# Mutations in a nanobody directed at a DUF503 protein

The target was a DUF503 domain-containing protein from a Chloroflexota bacterium.

Target sequence: MPIGVLTLHLHLDWSTSLKDKRRAIRPLIQRLQREFNISVAEMDYLDDPRQALIACAHISNDANHTHRTLTKVARWVETHWGDGYIADERIELL

Starting nanobody, numbered sequentially along the chain: QVQLQESGGGLVQAGGSLRLSCAVSGISISTAYMYWYRQAPGKQRELVAIITKYGRIKYADSAKGRFTISRDNTKNTVYLQMDNLKPEDTAVYYCNATRNGVAYWGQGTQVTVSS

The two are predicted to dock like this:
Amino acid sequence: MPIGVLTLHLHLDWSTSLKDKRRAIRPLIQRLQREFNISVAEMDYLDDPRQALIACAHISNDANHTHRTLTKVARWVETHWGDGYIADERIELL
Amino acid sequence: QVQLQESGGGLVQAGGSLRLSCAVSGISISTAYMYWYRQAPGKQRELVAIITKYGRIKYADSAKGRFTISRDNTKNTVYLQMDNLKPEDTAVYYCNATRNGVAYWGQGTQVTVSS
């Protein structure tokens, strides 16, 4: 049963408060859930206004499909999220 | 085998310029997050610049306006052009490639800026 996790390390160099960060990150999480039917959560750097670690989980009966889906998520974030940038990414199949 | 080899370091007068190169084998730099770090004696390693796998470029505050990161995908090489060098820039400069959460480091190249 393929389960995949995409981890995105995000930087928001302009952000100086947790309020600023939430205004950028919360809509991103909601859009990803809507666009890709994935589970998404912020996993680390919760008290750091300039960084976020988000995890996106996908499950299917086809490991290649799950990997392609998570690859598309990373590319979507790069092209559609303008409040920051991806500083690192990792895809792990479980 | 992934290997990173830095070159282009040396001794330079303050106000001068150097161009560092990081030749990469074993992976395509177009699929990796490419970094320049530096470490001065007795200090922690610090980020200087990043060029992401998507081509986005960011600099540390200490490097902005003076340093330029670039890449040549046909030579599989990343560069750091360093202009208006200061004694504070004296450090070993390291190239890093990160792909899918796995980091690969070069051996570093020494940059020494004399006043």
């Amino acid at each position: 049963m393929p389960i995949g996790v995409l981890t995105l390390h995000l930087h928001l160099d302009w952000s100086t408060s947790l309020k600023d960060k939430r205004r950028a990150i919360r809509p991103l999480i909601q859009r990803l859930q809507r666009e890709f039917n994935i589970s998404v959560a912020e996993m680390d750097y919760l008290d750091d206004p300039r960084q976020a670690l988000i995890a996106c989980a996908h499950i299917s009966n086809d490991a290649n499909h799950t990997h392609r889906t998570l690859t598309k998520v990373a590319r979507w974030v790069e092209t559609h999220w303008g409040d920051g940038y991806i500083a690192d990414e990792r895809i792990e199949l479980l | 085998q992934v290997q990173l080899q830095e070159s282009g370091g040396g001794l330079v007068q303050a106000g001068g310029s150097l161009r560092l190169s990081c030749a990469v084998s074993g992976i395509s730099i177009s699929t990796a997050y490419m970094y320049w770090y530096r470490q001065a004696p007795g200090k922690q390693r610090e980020l200087v610049a990043i060029i992401t796998k998507y081509g986005r470029i960011k600099y540390a505050d200490s490097a902005k306006g003076r340093f330029t990161i670039s890449r040549d995908n046909t030579k599989n090489t990343v560069y750091l052009q360093m202009d208006n060098l200061k004694p504070e820039d004296t450090a070993v400069y390291y190239c890093n490639a990160t792909r899918n959460g796995v980091a690969y480091w070069g051996q570093g190249t020494q940059v020494t800026v004399s006043s």

All structures and binding changes described here were computed predictions, not laboratory measurements.

## Step 1: lysine 53 to asparagine

The binder's Lys53, in CDR2, lay against target Glu89 and formed a salt bridge with it. When asparagine was put in its place, predicted affinity fell sharply. The variant could not be placed reliably, probably because a short, neutral amide cannot replace the ion pair. The starting design remained the parent, the best design so far and the basis for the next step.

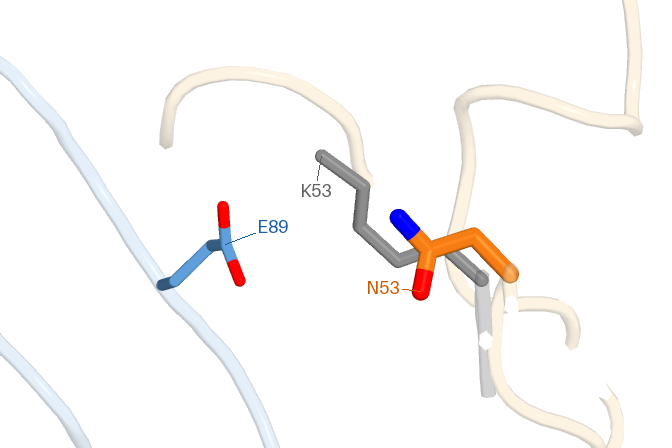
Lysine 53 to asparagine near Glu89, overlaid on the parent's pose, with the old side chain gray, the new one orange and target residues blue. Here and below, any dashes link polar atoms that lie close in one sampled model; a bond that most other predictions lack is treated as absent in the text.

## Step 2: tyrosine 33 to phenylalanine

Tyr33, in the binder's CDR1, covered the target strand from Ile86 to Glu89 and hydrogen-bonded to Glu89. The predicted verdict on phenylalanine was a greatly improved binder, which became the parent. The ring kept all four contacts without the hydrogen bond, and binder Tyr54 now also rested against Glu89. Removing the hydroxyl may have eased crowding around this glutamate, which still had Lys53 and Tyr54 as polar partners.

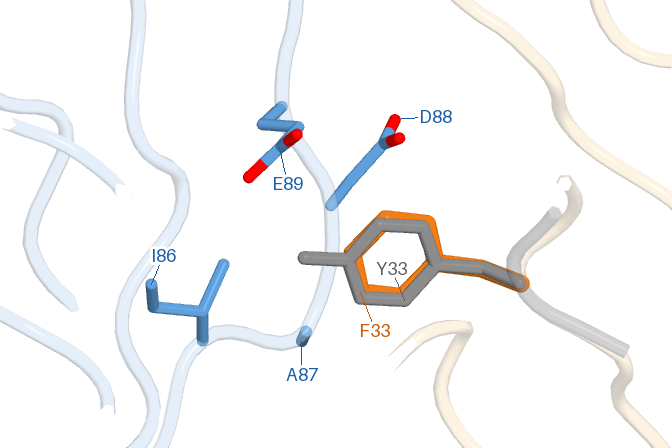
Tyrosine 33 to phenylalanine, with target Ile86, Ala87, Asp88 and Glu89.

## Step 3: tyrosine 35 to glutamate, tyrosine 54 to histidine, threonine 98 to serine

Binder Tyr35 hydrogen-bonded to the backbone of target Ala87, while Thr98 only grazed Asp88. Tyr54, in CDR2, contacted target Glu78, Ile86 and Glu89, hydrogen-bonding to the last. The triple variant was expected to bind much worse and was discarded. No dependable complex emerged. Removing two hydrogen-bonding tyrosines and adding an acid near an acidic surface could each have contributed.

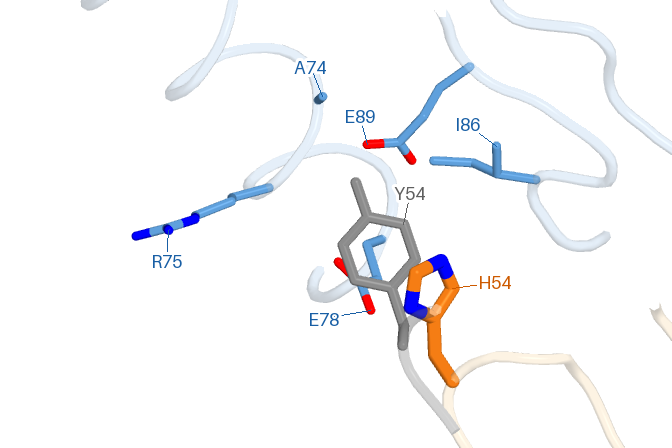
Tyrosine 54 to histidine, with target Ala74, Arg75, Glu78, Ile86 and Glu89.

## Step 4: isoleucine 50 to leucine, tyrosine 54 to asparagine, arginine 56 to lysine

In CDR2, Ile50 touched target Ala87, and Tyr54 spanned Glu78, Ile86 and Glu89. Binder Arg56 bonded to both the carboxylate and backbone of the helical Glu78 and leaned on Tyr85. In the computational screen, the combination was predicted to weaken binding greatly, so the parent stood. The binding position became uncertain. Loss of the Tyr54 ring was a plausible cause, though it was not isolated.

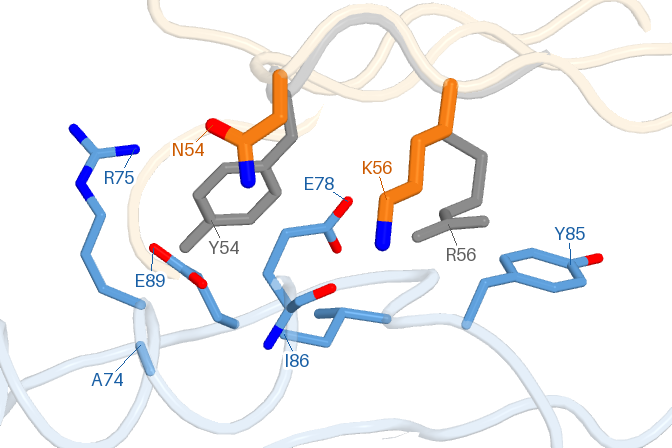
Tyrosine 54 to asparagine and arginine 56 to lysine, overlaid on the parent's pose near target Glu78, Tyr85, Ile86 and Glu89.

## Step 5: lysine 58 to leucine, asparagine 100 to serine, glycine 101 to tyrosine

Binder Lys58 rested on target Tyr85. In CDR3, Asn100 contacted target Arg90 and hydrogen-bonded to the Ile91 backbone, while Gly101 brushed Glu89 and Arg90. After these mutations, the binder was predicted to hold the target far more loosely than the parent, which was kept.

Leu58 retained Tyr85, and Tyr101 reached Thr7, His9, Leu53, Asp88 and Glu89, with a backbone hydrogen bond to Asp88. However, Ser100 lost the Ile91 bond and Ile50 left Ala87, suggesting that the new contacts came at the expense of the original fit.

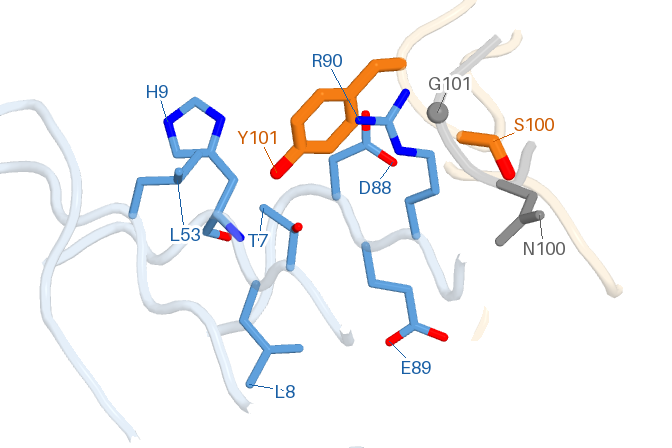
Glycine 101 to tyrosine and asparagine 100 to serine, with target Thr7, His9, Leu53 and Asp88 to Arg90.

## Step 6: tyrosine 35 to tryptophan, isoleucine 50 to valine, arginine 56 to glycine

Binder Tyr35 and Ile50 both met target Ala87, and Arg56 engaged Glu78 and Tyr85. With all three replaced, predicted affinity dropped steeply and the variant was rejected. It had no well-defined binding mode. Glycine necessarily removed the salt bridge, but altered shapes beside Ala87 may also have mattered.

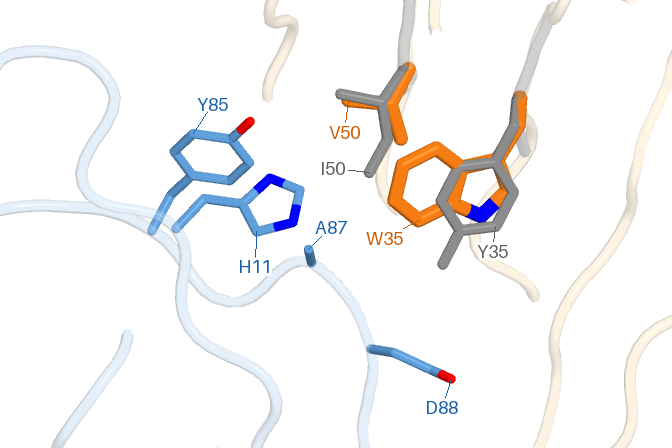
Tyrosine 35 to tryptophan and isoleucine 50 to valine, overlaid on the parent's pose near target His11, Tyr85, Ala87 and Asp88.

## Step 7: asparagine 100 to aspartate

The binder's Asn100 lay against target Arg90 and bonded to the Ile91 backbone. Aspartate was judged an impaired binder in the prediction and was not adopted. It only skimmed Glu89, Arg90 and Ile91, and the hydrogen bond disappeared. A carboxylate lacks the amide's donor group, which may explain the loss.

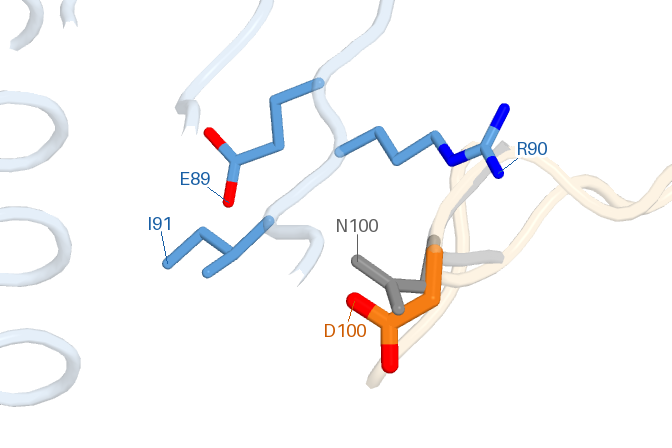
Asparagine 100 to aspartate, with target Glu89, Arg90 and Ile91.

## Step 8: lysine 53 to aspartate

Binder Lys53 still formed its salt bridge with target Glu89. The aspartate variant was predicted to bind far worse, and lysine was retained. No reliable placement was found, consistent with turning an attractive charge pair into a repulsive one.

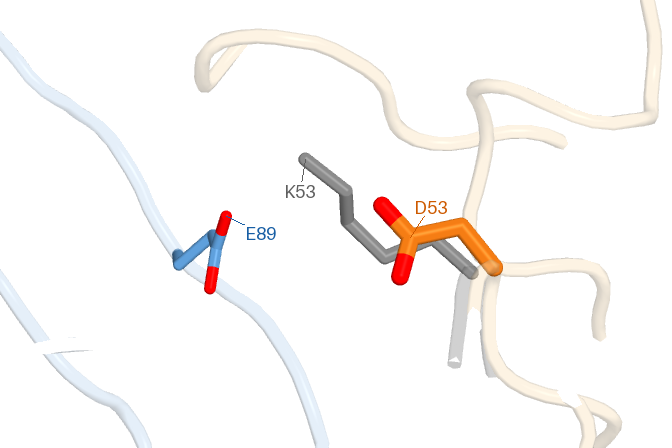
Lysine 53 to aspartate, overlaid on the parent's pose near target Glu89.

## Step 9: threonine 52 to valine

Thr52, in CDR2, made only marginal contact with target Tyr85 and Ile86. The screen predicted that valine would weaken binding severely, so the parent was unchanged. The complex was poorly defined, which such faint contacts did not explain. Since valine has nearly the same shape, the threonine hydroxyl may have helped organize the loop.

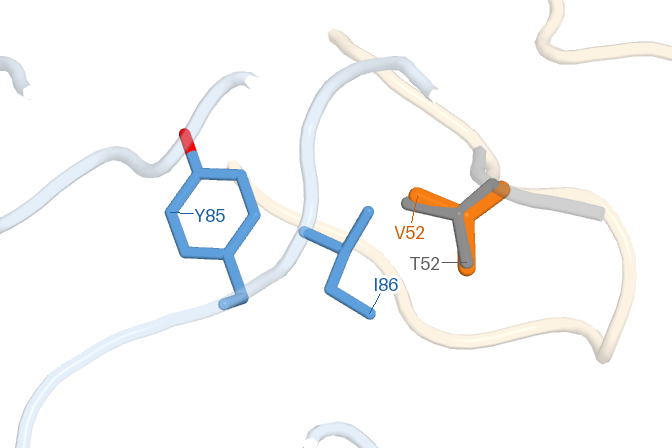
Threonine 52 to valine, overlaid on the parent's pose near target Tyr85 and Ile86.

## Step 10: tyrosine 54 to lysine

Binder Tyr54 linked the target's helix, at Glu78, to its strand, at Ile86 and Glu89. With lysine there, the modelled hold was much looser than the parent's, and the mutation was dropped. The variant found no convincing position. Despite the two nearby glutamates, positive charge apparently could not replace a broad ring with a hydrogen-bonding tip.

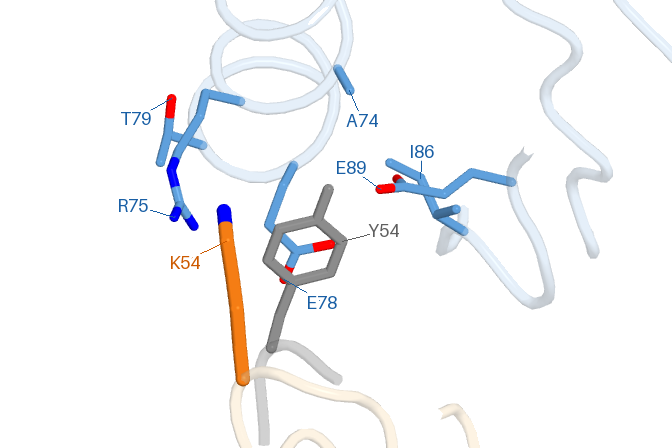
Tyrosine 54 to lysine, overlaid on the parent's pose near target Arg75, Glu78, Ile86 and Glu89.

## Step 11: phenylalanine 33 to leucine, tyrosine 35 to valine, arginine 56 to serine

Binder Phe33 covered target Ile86 to Glu89, Tyr35 bonded to the Ala87 backbone, and Arg56 held Glu78 and Tyr85. When the three smaller residues were introduced, predicted affinity fell heavily and the parent was retained.

The binder shifted. Leu33 touched only Tyr85 and Ala87, Val35 had no steady partner, and Ser56 and Thr52 hydrogen-bonded to Glu78. Binder Leu47 and Lys58 met target Trp14, while Ile50, Lys53 and Lys58 lost their original contacts. Together, the larger side chains had probably kept the binder aligned on the strand.

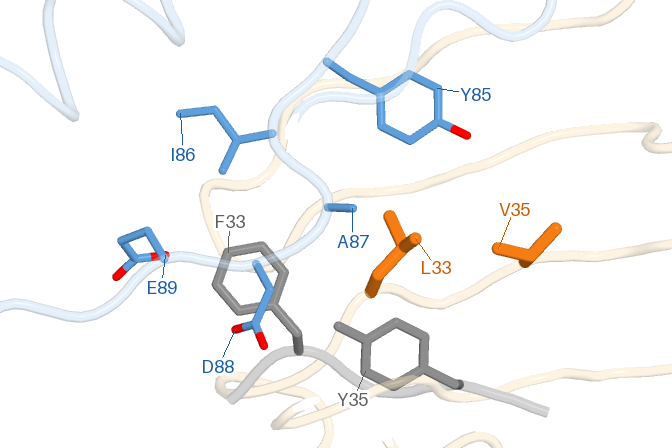
Phenylalanine 33 to leucine and tyrosine 35 to valine, with target Tyr85 to Glu89.

## Step 12: isoleucine 50 to valine, arginine 56 to lysine, asparagine 100 to tyrosine

Binder Ile50 contacted target Ala87, Arg56 engaged Glu78 and Tyr85, and Asn100 met Arg90 and Ile91. The computed verdict was a severely impaired binder, which was set aside. Its placement was unreliable. Exchanging the small amide at 100 for a bulky ring may have contributed, but the three effects could not be separated.

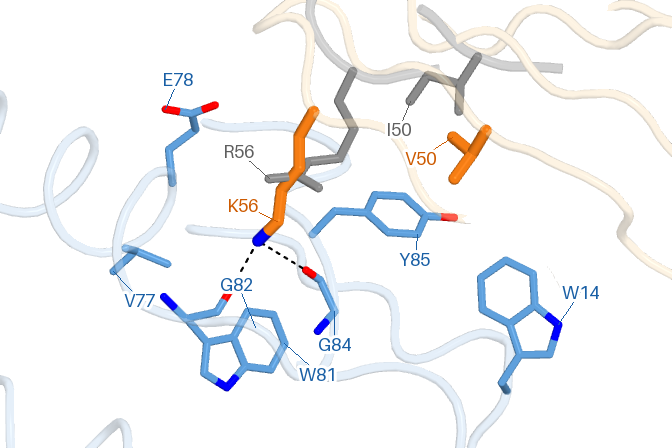
Arginine 56 to lysine and isoleucine 50 to valine, with target residues including Trp14, Glu78, Trp81 and Tyr85.

## Step 13: alanine 32 to glycine, arginine 56 to lysine, lysine 58 to arginine

Ala32, in CDR1, had no steady target contact. Binder Arg56 paired with target Glu78, and both it and Lys58 touched Tyr85. This variant was predicted to bind better, and it became the parent with all three mutations.

Gly32 likewise made no lasting contact. Lys56 kept the Glu78 salt bridge but gave up the backbone bond and Tyr85. Arg58 stayed on Tyr85 and added a salt bridge to Asp13 in a target loop. That ion pair was a plausible source of the gain, although no mutation was tested alone. The result also suggested that Lys56 was not itself responsible for the losses in steps 4 and 12.

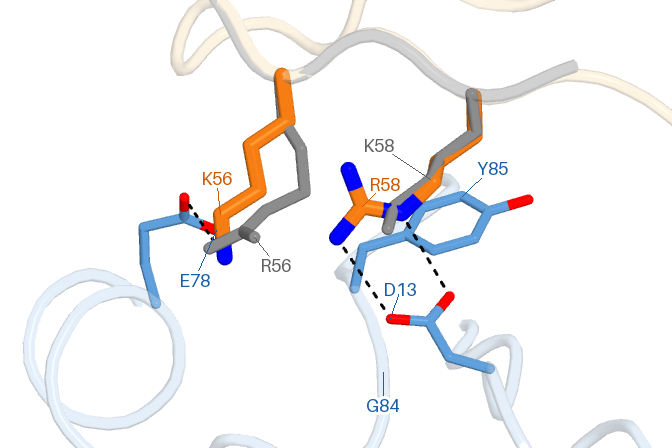
Arginine 56 to lysine and lysine 58 to arginine, with target Asp13, Glu78, Gly84 and Tyr85.

## Step 14: glycine 101 to aspartate

The binder's Gly101 lightly touched target Glu89 and Arg90. In the screen, aspartate was predicted to weaken binding substantially and was not kept. It gained a backbone hydrogen bond to target Asp88 but brought two negative charges together. Binder Thr98 settled against Asp88, while Asn100 lost its Ile91 bond and Lys56 fitted less closely against Glu78. Repulsion and a displaced CDR3 probably both contributed.

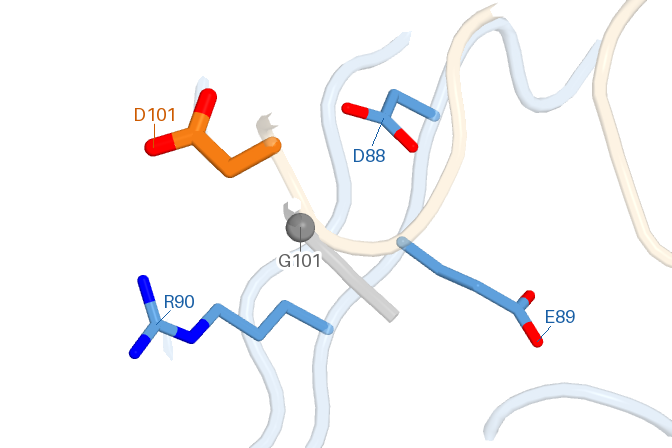
Glycine 101 to aspartate, with target Asp88, Glu89 and Arg90.

## Step 15: threonine 52 to serine

Binder Thr52 sat at the fringe of target Tyr85 and Ile86. After the change to serine, the binder was expected to hold on far more weakly than the parent, which remained in place. No trustworthy complex was obtained, and the contacts again gave no explanation. Taken with the valine result, this suggested that CDR2 needed both threonine's hydroxyl and its branched shape.

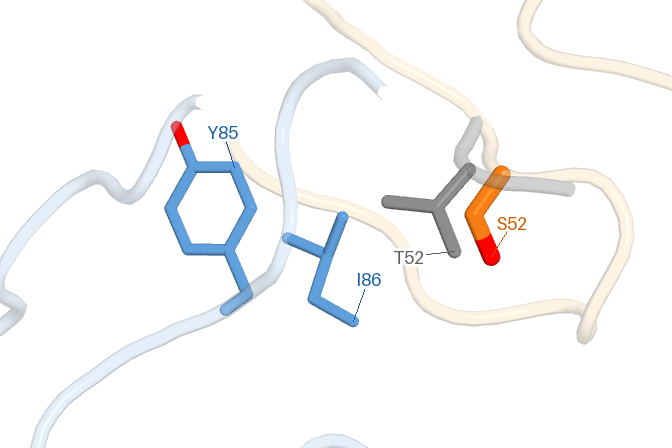
Threonine 52 to serine, overlaid on the parent's pose near target Tyr85 and Ile86.

## Step 16: asparagine 100 to glutamine

Binder Asn100 contacted target Arg90 and the Ile91 backbone. When glutamine was substituted, predicted affinity fell, so asparagine stayed. Gln100 preserved both interactions, and Lys56 even gained a hydrogen bond to the Glu78 backbone. The contacts therefore did not account for the decline, though the longer side chain may have been costlier to hold in position.

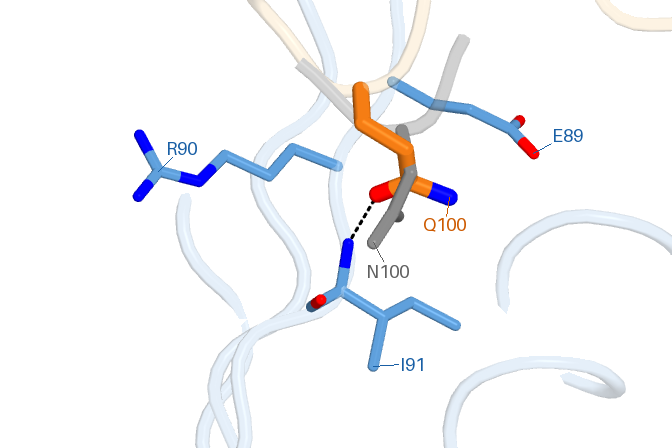
Asparagine 100 to glutamine, with target Glu89, Arg90 and Ile91.

## Step 17: lysine 53 to tyrosine

Binder Lys53 supplied the positive charge opposite target Glu89. Tyrosine was assessed as a much poorer binder in the prediction and was rejected. Like asparagine and aspartate, it left the binding mode unresolved, pointing to a need for a long, positively charged side chain.

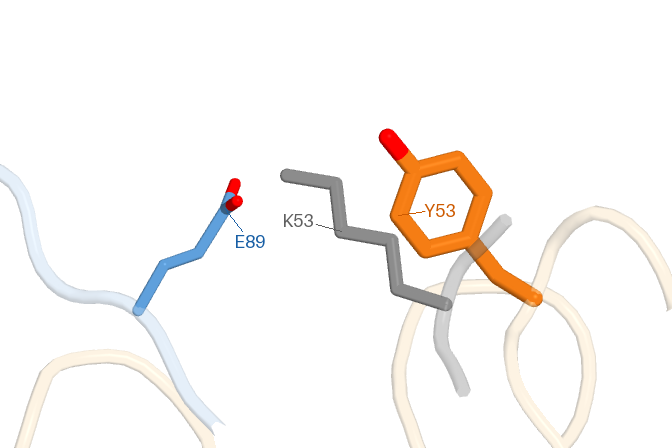
Lysine 53 to tyrosine, overlaid on the parent's pose near target Glu89.

## Step 18: glycine 101 to tyrosine

Binder Gly101, just within reach of target Glu89 and Arg90, was this time changed alone. The tyrosine variant was expected to bind much worse and was not carried forward. Tyr101 contacted target Thr7, Leu53 and Asp88 to Arg90, hydrogen-bonding to the His9 backbone and, through its own backbone, to Asp88. Yet Ile50 left Ala87 and Asn100 lost its Ile91 bond. Aspartate had broken that bond too, suggesting that a side chain here disturbs how CDR3 sits.

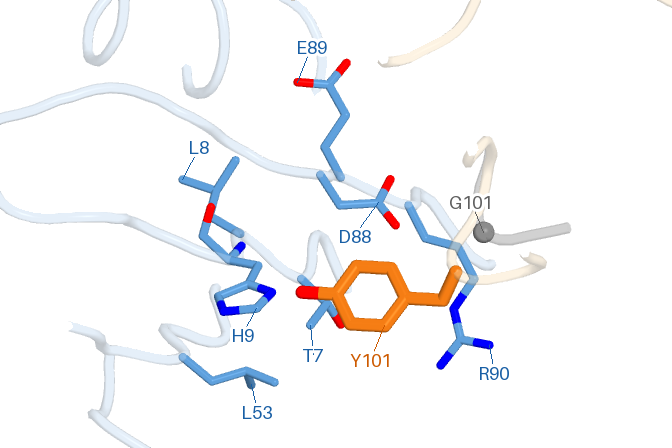
Glycine 101 to tyrosine, with target Thr7, His9, Leu53 and Asp88 to Arg90.

## Step 19: phenylalanine 33 to histidine

The binder's Phe33 lay across target Ile86 to Glu89. The screen predicted a large loss of binding with histidine, and phenylalanine was kept. The variant could not be positioned with confidence. A smaller, more polar ring presumably covered this stretch of strand less well.

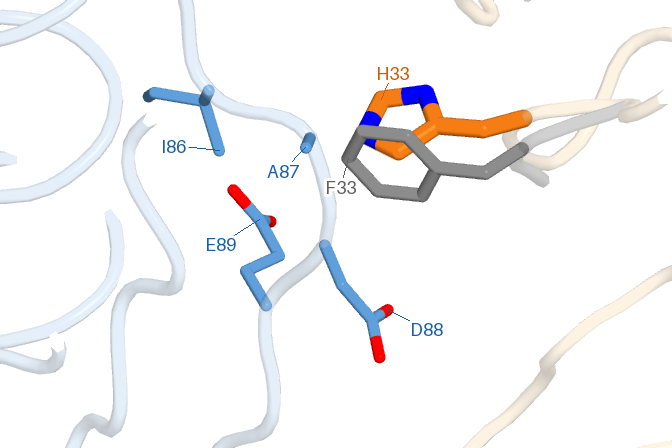
Phenylalanine 33 to histidine, overlaid on the parent's pose near target Ile86 to Glu89.

## The final design and what the predictions favored

The best design came from step 13 and carried alanine 32 to glycine, tyrosine 33 to phenylalanine, arginine 56 to lysine and lysine 58 to arginine. Its interface was modelled with confidence, and it was predicted to bind far better than the starting nanobody.

Final sequence: QVQLQESGGGLVQAGGSLRLSCAVSGISISTGFMYWYRQAPGKQRELVAIITKYGKIRYADSAKGRFTISRDNTKNTVYLQMDNLKPEDTAVYYCNATRNGVAYWGQGTQVTVSS

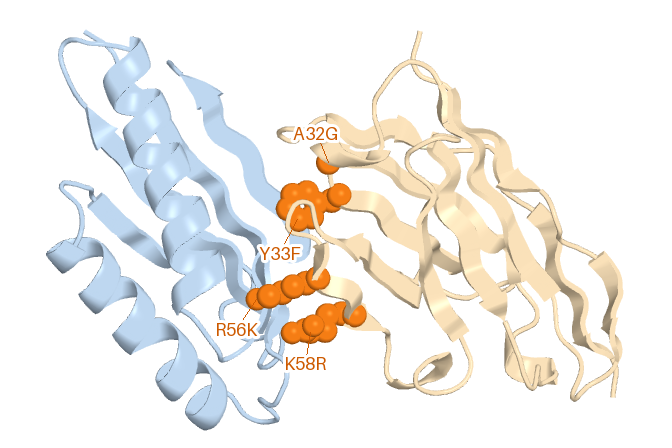
The final complex, with the target pale blue, the binder pale orange and side chains that differ from the start as orange spheres.

The predictions favored a binder that covered the target strand from Tyr85 to Ile91 and met the surrounding acids with positive charge. Binder position 33 did best with a nonpolar aromatic ring over Ile86 to Glu89. Position 53 needed lysine against Glu89, and position 54 a tyrosine reaching from Glu78 to Glu89. Lys56 paired with Glu78, and Arg58 with Asp13 and Tyr85. At position 100, a short amide bonding to the Ile91 backbone was preferred. Tyr35 and Ile50 held Ala87, although both were only ever changed alongside other residues.

The predictions argued against acidic side chains near target Asp88 and Glu89, against smaller replacements for the binder's interface rings, and against replacing Thr52 or Gly101 despite their faint contacts. Additional contacts were not favored when they displaced those already holding the strand.